# A minibinder at the strand edge of CheD

The starting design is a 70-residue minibinder that sits against the strands of its target, the probable chemoreceptor glutamine deamidase CheD from Rheinheimera.

Target sequence: MVRPVAPPHVIDMFLQPGEWLIADRDCRIRTLLGSCVSFTCWHAAARIGGMTHFLLPAASAAATELAPGRYADSGLSAMLSDLEKLGLKKNQLQVKIFGGACMFSGKIAQTRQIGQQNIAAARQLIVHHGLNCVAEHVGGFHHRNLIFEVWSGQVWLKQVKND

Starting design: MSFEEALRELKRAFRRLGYRLEVSVEGRQALVFIYNLRTGDWAILVPTWETKDELAETIREVARDLAAQQ

Predicted structure:
């Protein structure tokens, strides 16, 4: 299989918490994940991708309507709807999930569970939508510096060296 | 060539470029760990692949990219 090459001029995009993005093969999408979770969706033939960054599994209908990207189901549904408007069906997508770290140590159990709740919600939504989840990197105790190269569908986790 | 033989060759190629390569395959999921021996920086590729031949070729392409940056 011929591997897609990087574009001569990469457009760097940063995905903020509660956002989702659709991007073409010229783009590289970055985000930083703690307890939050991202879906990456990639359509190999079109070389178009989507990415979410959701904070919580669910909320009230009113909260969801105001800020759909903050929540697992509504954020994913919004991104999938945008891809479908481009003619890209959800059964044609290669999906990956990332994040859901526990950002605390010690006896504070409630805050440690948000990451795991987000992972569980993401896995349930994979099943619910019949998505082809081809990889995941979830859990643990550390931030993820996530980089999605839309031209190839490849996802990197990278460390930034501290001085 | 088997996948294990390809990995041994790839690990040698990465070492010549100044990197340690580690690959974990569990079912249909793979993680490709790349550690820069000079700087201590690391990266993990979470690849899309259907066959072990595709996975090995993806890793070869990473090696070629790193070589071009030398």
């Amino acid at each position: 299989m011929v591997r897609p090459v990087a574009p001569p001029h990469v457009i760097d995009m940063f995905l903020q918490p509660g956002e989702w993005l659709i991007a073409d093969r010229d783009c590289r999408i970055r985000t930083l994940l703690g307890s939050c979770v991202s879906f990456t969706c990639w359509h190999a033939a079109a070389r178009i991708g989507g990415m979410t960054h959701f904070l919580l599994p669910a909320a009230s209908a009113a909260a969801t309507e105001l800020a759909p990207g903050r929540y697992a189901d509504s954020g994913l549904s919004a991104m999938l709807s945008d891809l479908e408007k481009l003619g890209l069906k959800k059964n044609q997508l290669q999906v990956k999930i990332f994040g859901g770290a526990c950002m605390f140590s010690g006896k504070i159990a409630q805050t440690r569970q948000i990451g795991q709740q987000n992972i569980a919600a993401a896995r349930q939504l994979i099943v619910h939508h019949g998505l082809n989840c081809v990889a995941e990197h979830v859990g643990g105790f550390h931030h993820r510096n996530l980089i999605f190269e839309v031209w190839s569908g490849q996802v990197w986790l990278k460390q930034v060296k501290n001085d | 060539m088997s996948f294990e033989e390809a990995l041994r060759e790839l690990k040698r190629a990465f070492r010549r470029l100044g990197y340690r390569l580690e690959v974990s395959v569990e079912g249909r999921q793979a993680l490709v760990f790349i550690y820069n021996l000079r700087t201590g920086d690391w990266a993990i590729l979470v690849p899309t692949w259907e066959t072990k031949d595709e996975l090995a070729e993806t890793i070869r392409e990473v090696a070629r990219d790193l070589a071009a940056q030398q």

The binder's third strand pairs with a target strand, with backbone hydrogen bonds joining binder Trp42, Ile44 and Val46 to target Gln159, Leu157 and Val155. Binder Ile34, Ala43, Leu45 and Val62 gather around target Trp156. The binder's second strand also meets target Ala135 and His137, and its second helix reaches target Arg3.

All structures and shifts in binding described here come from computation, not experiment. Each mutant is made from, and compared with, the parent sequence, meaning the best design so far.

## Around target Trp156

Q: What does Val62Ala do in the binder's second helix?

A: It is predicted to diminish binding. Alanine still touches target Trp156, as valine does, but its smaller side chain probably covers the ring less fully. A contact appearing between binder Glu54 and target Met1 does not make up the difference, so valine stays.

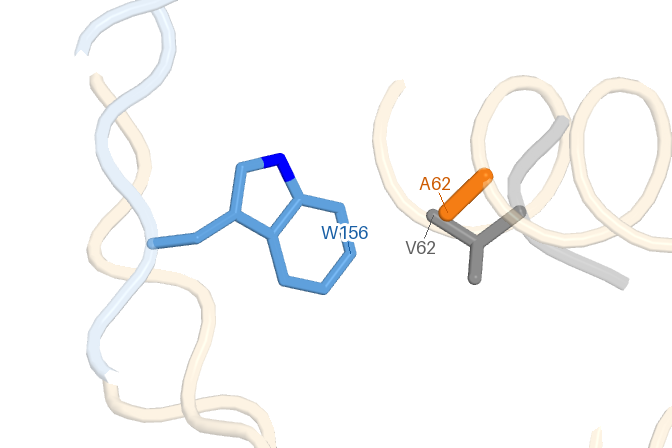
Val62Ala beside target Trp156, with the old side chain gray, the new one orange and the target blue. Each close-up shows one of several predicted models, with close polar atoms joined by dashes; some don't hold up in repeat predictions, and the text doesn't count them.

Q: How does Leu45Val fare in the third strand?

A: It brings a large predicted loss and is dropped. Leucine lies against target Gln154 and Trp156, whereas the mutant cannot be placed reliably on the target. Valine generally suits strands, so its shorter reach may be the problem.

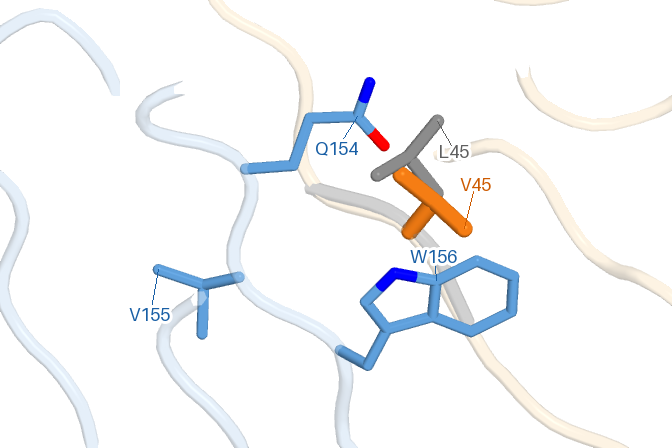
Leu45Val with target Gln154, Val155 and Trp156.

Q: What about an aromatic ring there, with Leu45Phe?

A: The predicted effect is strongly negative. Again no dependable arrangement emerges, so there are no new contacts to compare with leucine's. With both a smaller and a larger hydrophobic residue faring badly, the space beside target Gln154 and Trp156 seems to select for shape. Leucine remains.

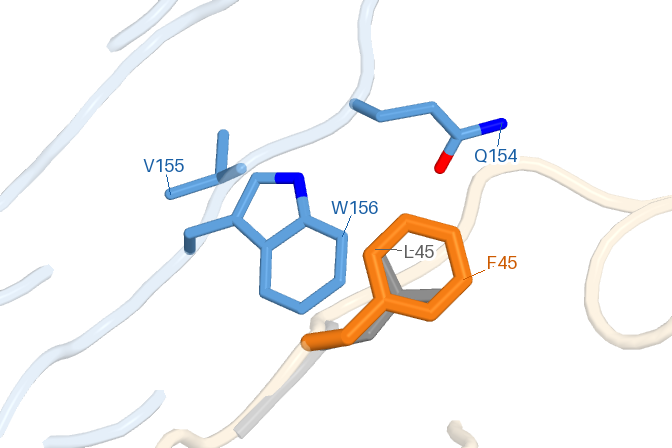
Leu45Phe with target Gln154, Val155 and Trp156.

## Along the paired strand

Q: What follows from Gly40Ala, early in the third strand?

A: This mutant is inferior by the score and is set aside. Both residues only graze target Gln159, so the contacts do not explain the result. Glycine may allow a backbone shape that alanine finds harder to adopt.

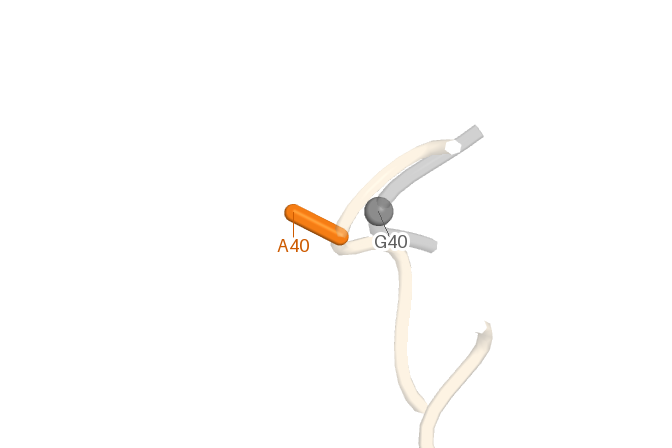
Gly40Ala, with no target residue near enough to be drawn.

Q: How does the pairing respond to Ile44Asn?

A: The mutation is predicted to diminish binding sharply and is not kept. Asparagine preserves both the backbone hydrogen bonding and the contact with target Leu157, though binder Trp42 loses touch with target Lys158. A polar amide is probably a poor neighbor for leucine, and asparagine also favors strands less than isoleucine does.

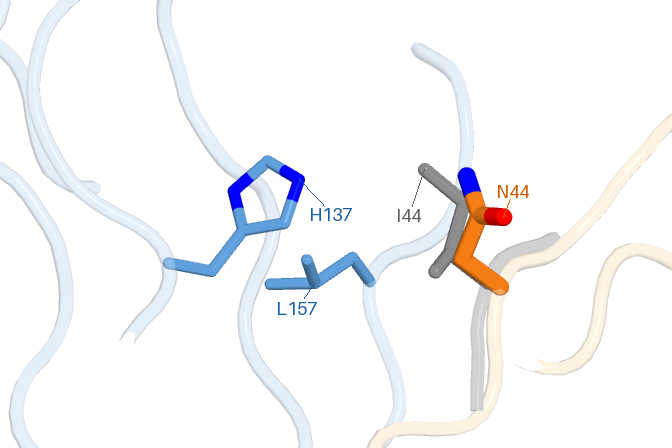
Ile44Asn near target His137 and Leu157.

## The helices and target Arg3

Q: What happens with Ala13Gln/Arg38Lys/Thr58Ile?

A: The combination gives a predicted gain and becomes the parent sequence. Binder positions 13, in the first helix, and 38, in a loop, have no lasting target contact before or after. In the second helix, Thr58's hydrogen bond to target Arg3 gives way to isoleucine packing, perhaps along arginine's hydrocarbon stem. The backbone of binder Thr48 also gains a hydrogen bond to target Gln154. No single mutation can be credited.

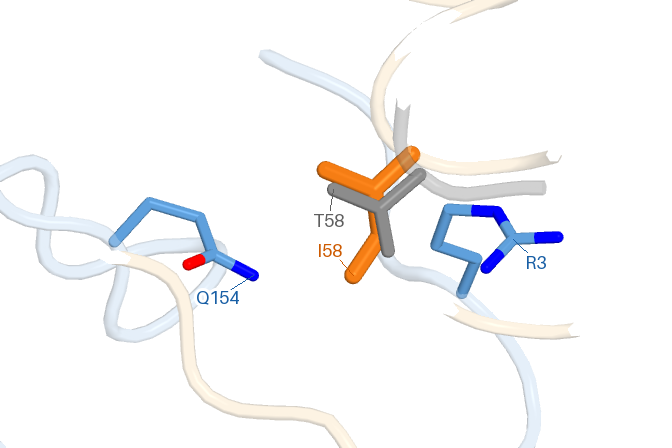
Thr58Ile with target Arg3 and Gln154.

Q: Does Glu57Gln, in the second helix, make a difference?

A: Predicted binding is essentially unchanged, and the parent sequence stands. Glutamate only brushes target Arg3, and glutamine has no consistent target contact, which suggests that this negative charge contributes little.

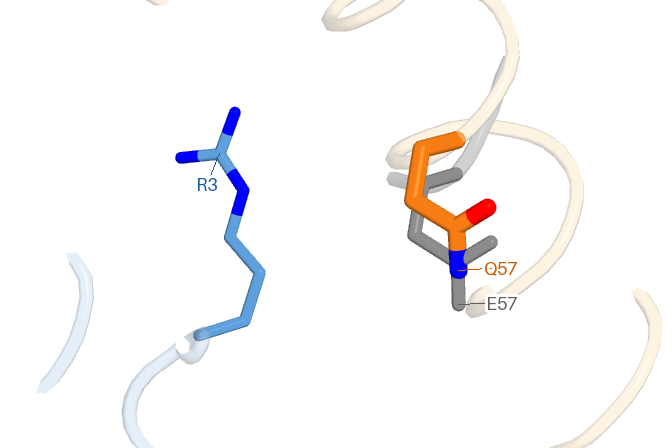
Glu57Gln near target Arg3.

## The third strand and the second helix

Q: What comes of Ala43Glu/Ile44Phe/Glu61Phe?

A: A large predicted loss rules it out. In the parent sequence, binder Ala43 meets target Trp156 and Lys158, binder Ile44 pairs with target Leu157, and binder Glu61 rests against target Arg3. The mutant has no trustworthy placement. Crowding along the paired strand is plausible, but the effects of the mutations cannot be separated.

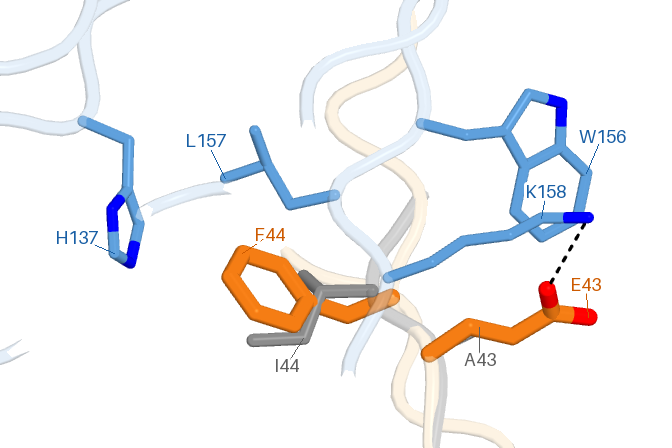
Ala43Glu and Ile44Phe with target His137, Trp156, Leu157 and Lys158.

Q: And Ala43Tyr on its own?

A: It is far inferior by the score, so alanine stays. Tyrosine touches the same target residues, Trp156 and Lys158, but binder Gln29 loses its hydrogen bond to the backbone of target Glu136. The ring may need more room than the site offers, shifting the binder.

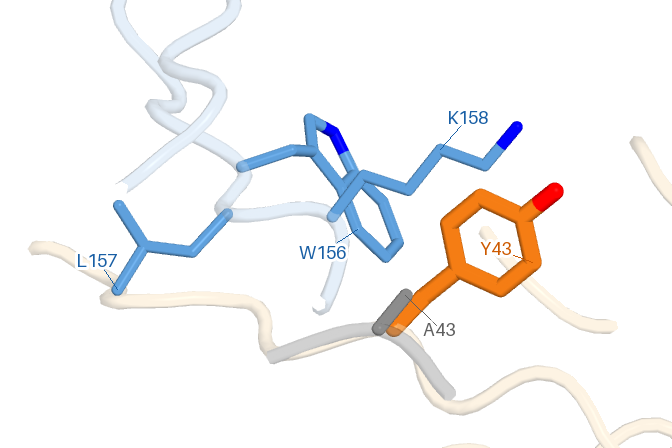
Ala43Tyr against target Trp156, Leu157 and Lys158.

Q: How does Asp41Asn/Leu45Ala/Val62Ile compare with the parent sequence?

A: Its predicted effect is heavily negative, and none of it is retained. Where Asp41 only skims target Gln159 and Lys161, asparagine leans on the former and hydrogen-bonds to the latter. Binder Ile62 and Ala45 still meet target Trp156, but position 45 loses target Gln154, as does the backbone of binder Thr48. Removing Leu45 is a likely cause, given the earlier mutants there, though it is not isolated here.

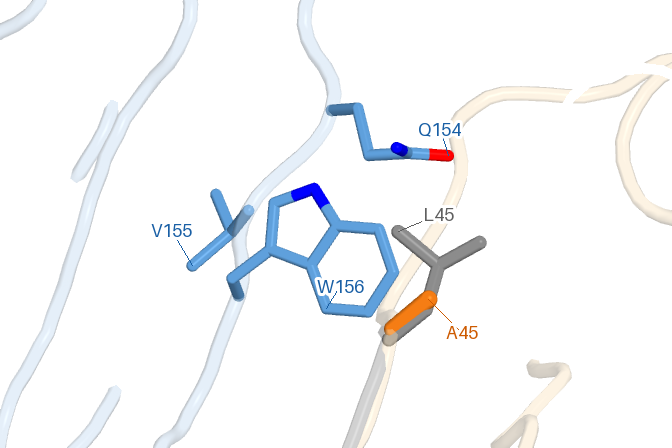
Leu45Ala with target Gln154, Val155 and Trp156.

Q: What is the result of Thr39Trp/Ala43Leu/Glu54Gln?

A: It is predicted to diminish binding greatly and is discarded. Beforehand, the binder's loop residue Thr39 has no stable target contact, and its Glu54 lightly touches target Met1 and Arg3. Afterwards, the binder's placement is uncertain. Leucine may overfill alanine's space by target Trp156 and Lys158, as tyrosine seems to, but the other mutations could contribute.

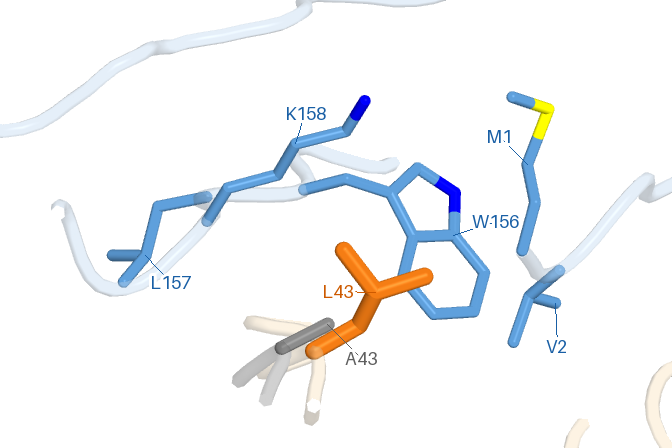
Ala43Leu with target Met1, Val2, Trp156, Leu157 and Lys158.

Q: What does Glu57Thr change?

A: The predicted effect is neutral, and glutamate stays. Both side chains make only glancing contact with target Arg3. Together with the glutamine mutant, this points to a tolerant position at the rim of the interface.

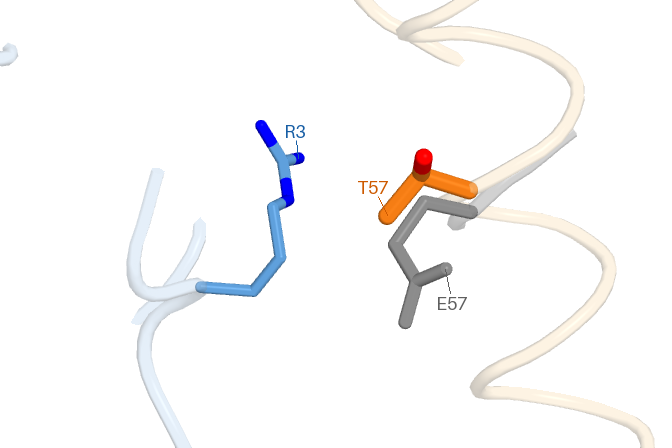
Glu57Thr near target Arg3.

## Beside target Gln159

Q: How does Asp41Tyr do in the third strand?

A: It produces a steep predicted loss and is rejected. Aspartate's faint contacts with target Gln159 and Lys161 are replaced by tyrosine resting on target Val160. A small acidic residue may suit the nearby lysine better, even without a steady salt bridge.

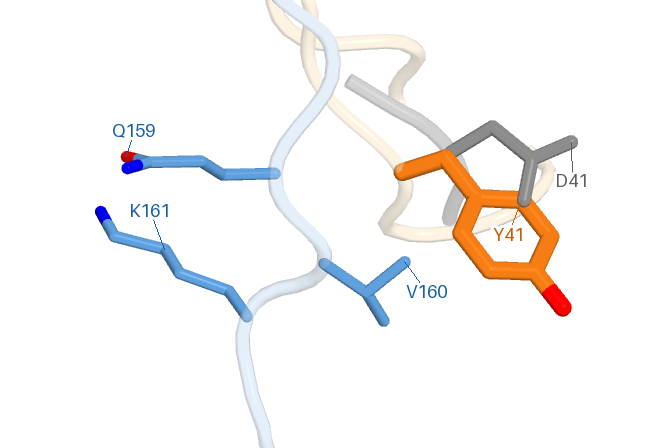
Asp41Tyr with target Gln159, Val160 and Lys161.

Q: What about the next binder residue, with Trp42Leu?

A: By the score, this mutant is much inferior, and tryptophan remains. Leucine keeps the backbone pairing with target Gln159 but loses tryptophan's packing across target Leu157, Lys158 and Gln159. A new hydrogen bond from binder Asp41 to the backbone of target Lys161 does not compensate, suggesting that the broad ring matters.

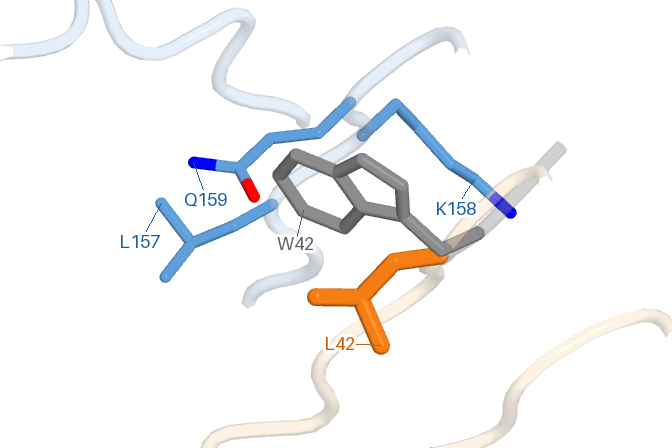
Binder Trp42Leu alongside target Leu157, Lys158 and Gln159.

Q: Where does Asp41Trp lead?

A: It leads to a large predicted loss, leaving aspartate in place. Like tyrosine, tryptophan trades light contact with target Gln159 and Lys161 for packing against target Val160. Bulky aromatics appear unsuited here, even when they find a hydrophobic partner.

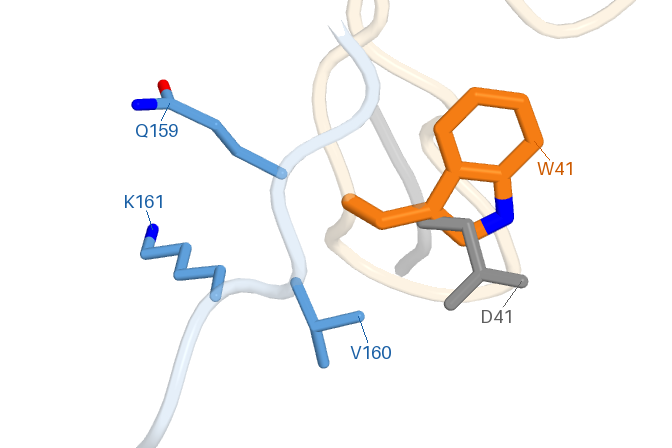
Asp41Trp with target Gln159, Val160 and Lys161.

## The loop and strand flanking the third strand

Q: What is the effect of Thr48Asn, in the loop after the third strand?

A: It is predicted to boost binding and joins the parent sequence. Asparagine keeps threonine's hydrogen bond to target Lys96 and its backbone bond to target Gln154. The contact with target Gln94 becomes a hydrogen bond, and asparagine also bonds to the backbone of target Gly153 while nestling against that residue and target Trp42. Binder Val46 gains packing with target Lys96. The amide, both donor and acceptor, probably suits this largely polar patch.

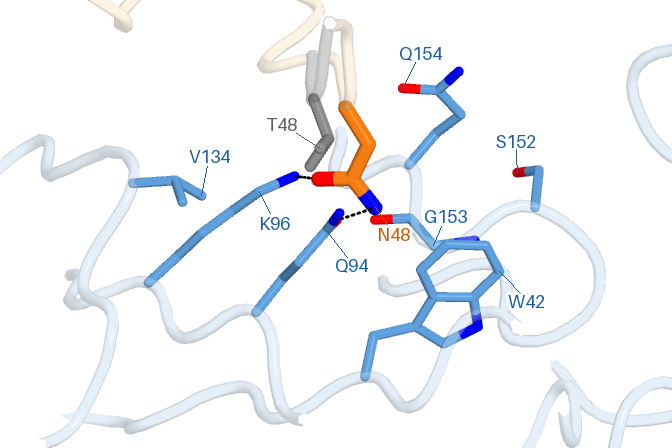
Thr48Asn among target Trp42, Gln94, Lys96, Gly153 and Gln154.

Q: How does Leu31Phe fare in the second strand?

A: This mutant is superior by the score and is carried forward. Both residues lie against target His137, so no new partner explains the result. A flat aromatic ring may fit the histidine more closely.

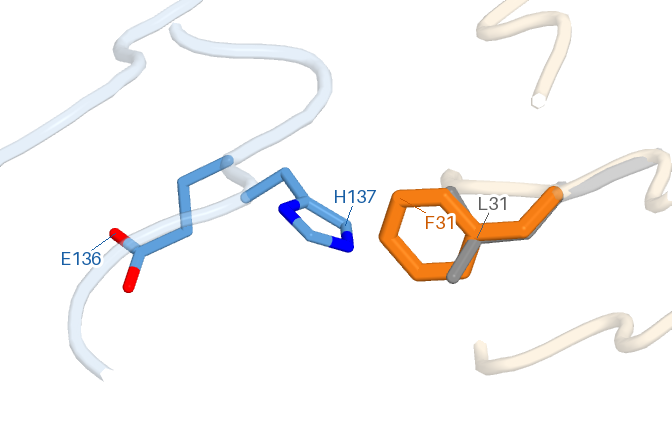
Leu31Phe beside target Glu136 and His137.

## The whole interface

The best design overall carries Ala13Gln/Leu31Phe/Arg38Lys/Thr48Asn/Thr58Ile. It shows a large predicted gain over the start, and its interface is modelled with confidence.

Final design: MSFEEALRELKRQFRRLGYRLEVSVEGRQAFVFIYNLKTGDWAILVPNWETKDELAEIIREVARDLAAQQ

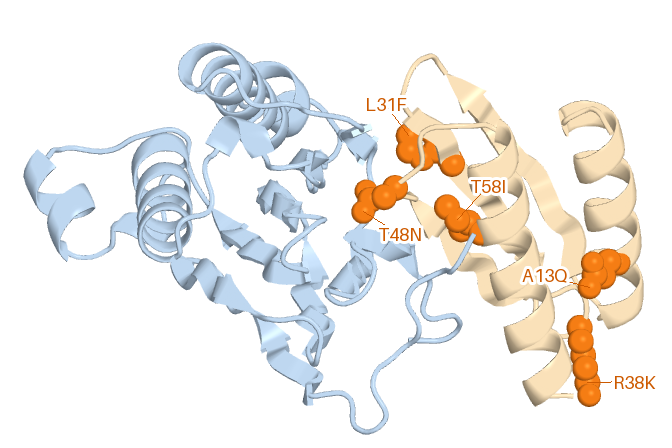
The final complex, with the target pale blue, the binder pale orange and the side chains that differ from the start as orange spheres.

For this target, the predictions favor a binder strand paired with target Val155 to Gln159 and carrying closely fitted side chains: a broad tryptophan at 42, a small alanine at 43, a hydrophobic isoleucine at 44 and leucine in particular at 45. Valine is preferred to alanine at binder position 62, against target Trp156.

Around that core, they favor asparagine at binder position 48 for hydrogen bonding near target Lys96 and Gly153, and phenylalanine at 31 against target His137. Binder Ile58 beside target Arg3 belongs to a favored combination but is untested alone, while position 57 accepts the polar replacements tried.

The predictions argue against bulky aromatics at binder positions 41 and 43, a polar amide at 44, resizing Leu45, shrinking Trp42 and exchanging Gly40 for alanine. Intact backbone pairing or an extra contact does not appear to make up for a side chain that fits poorly.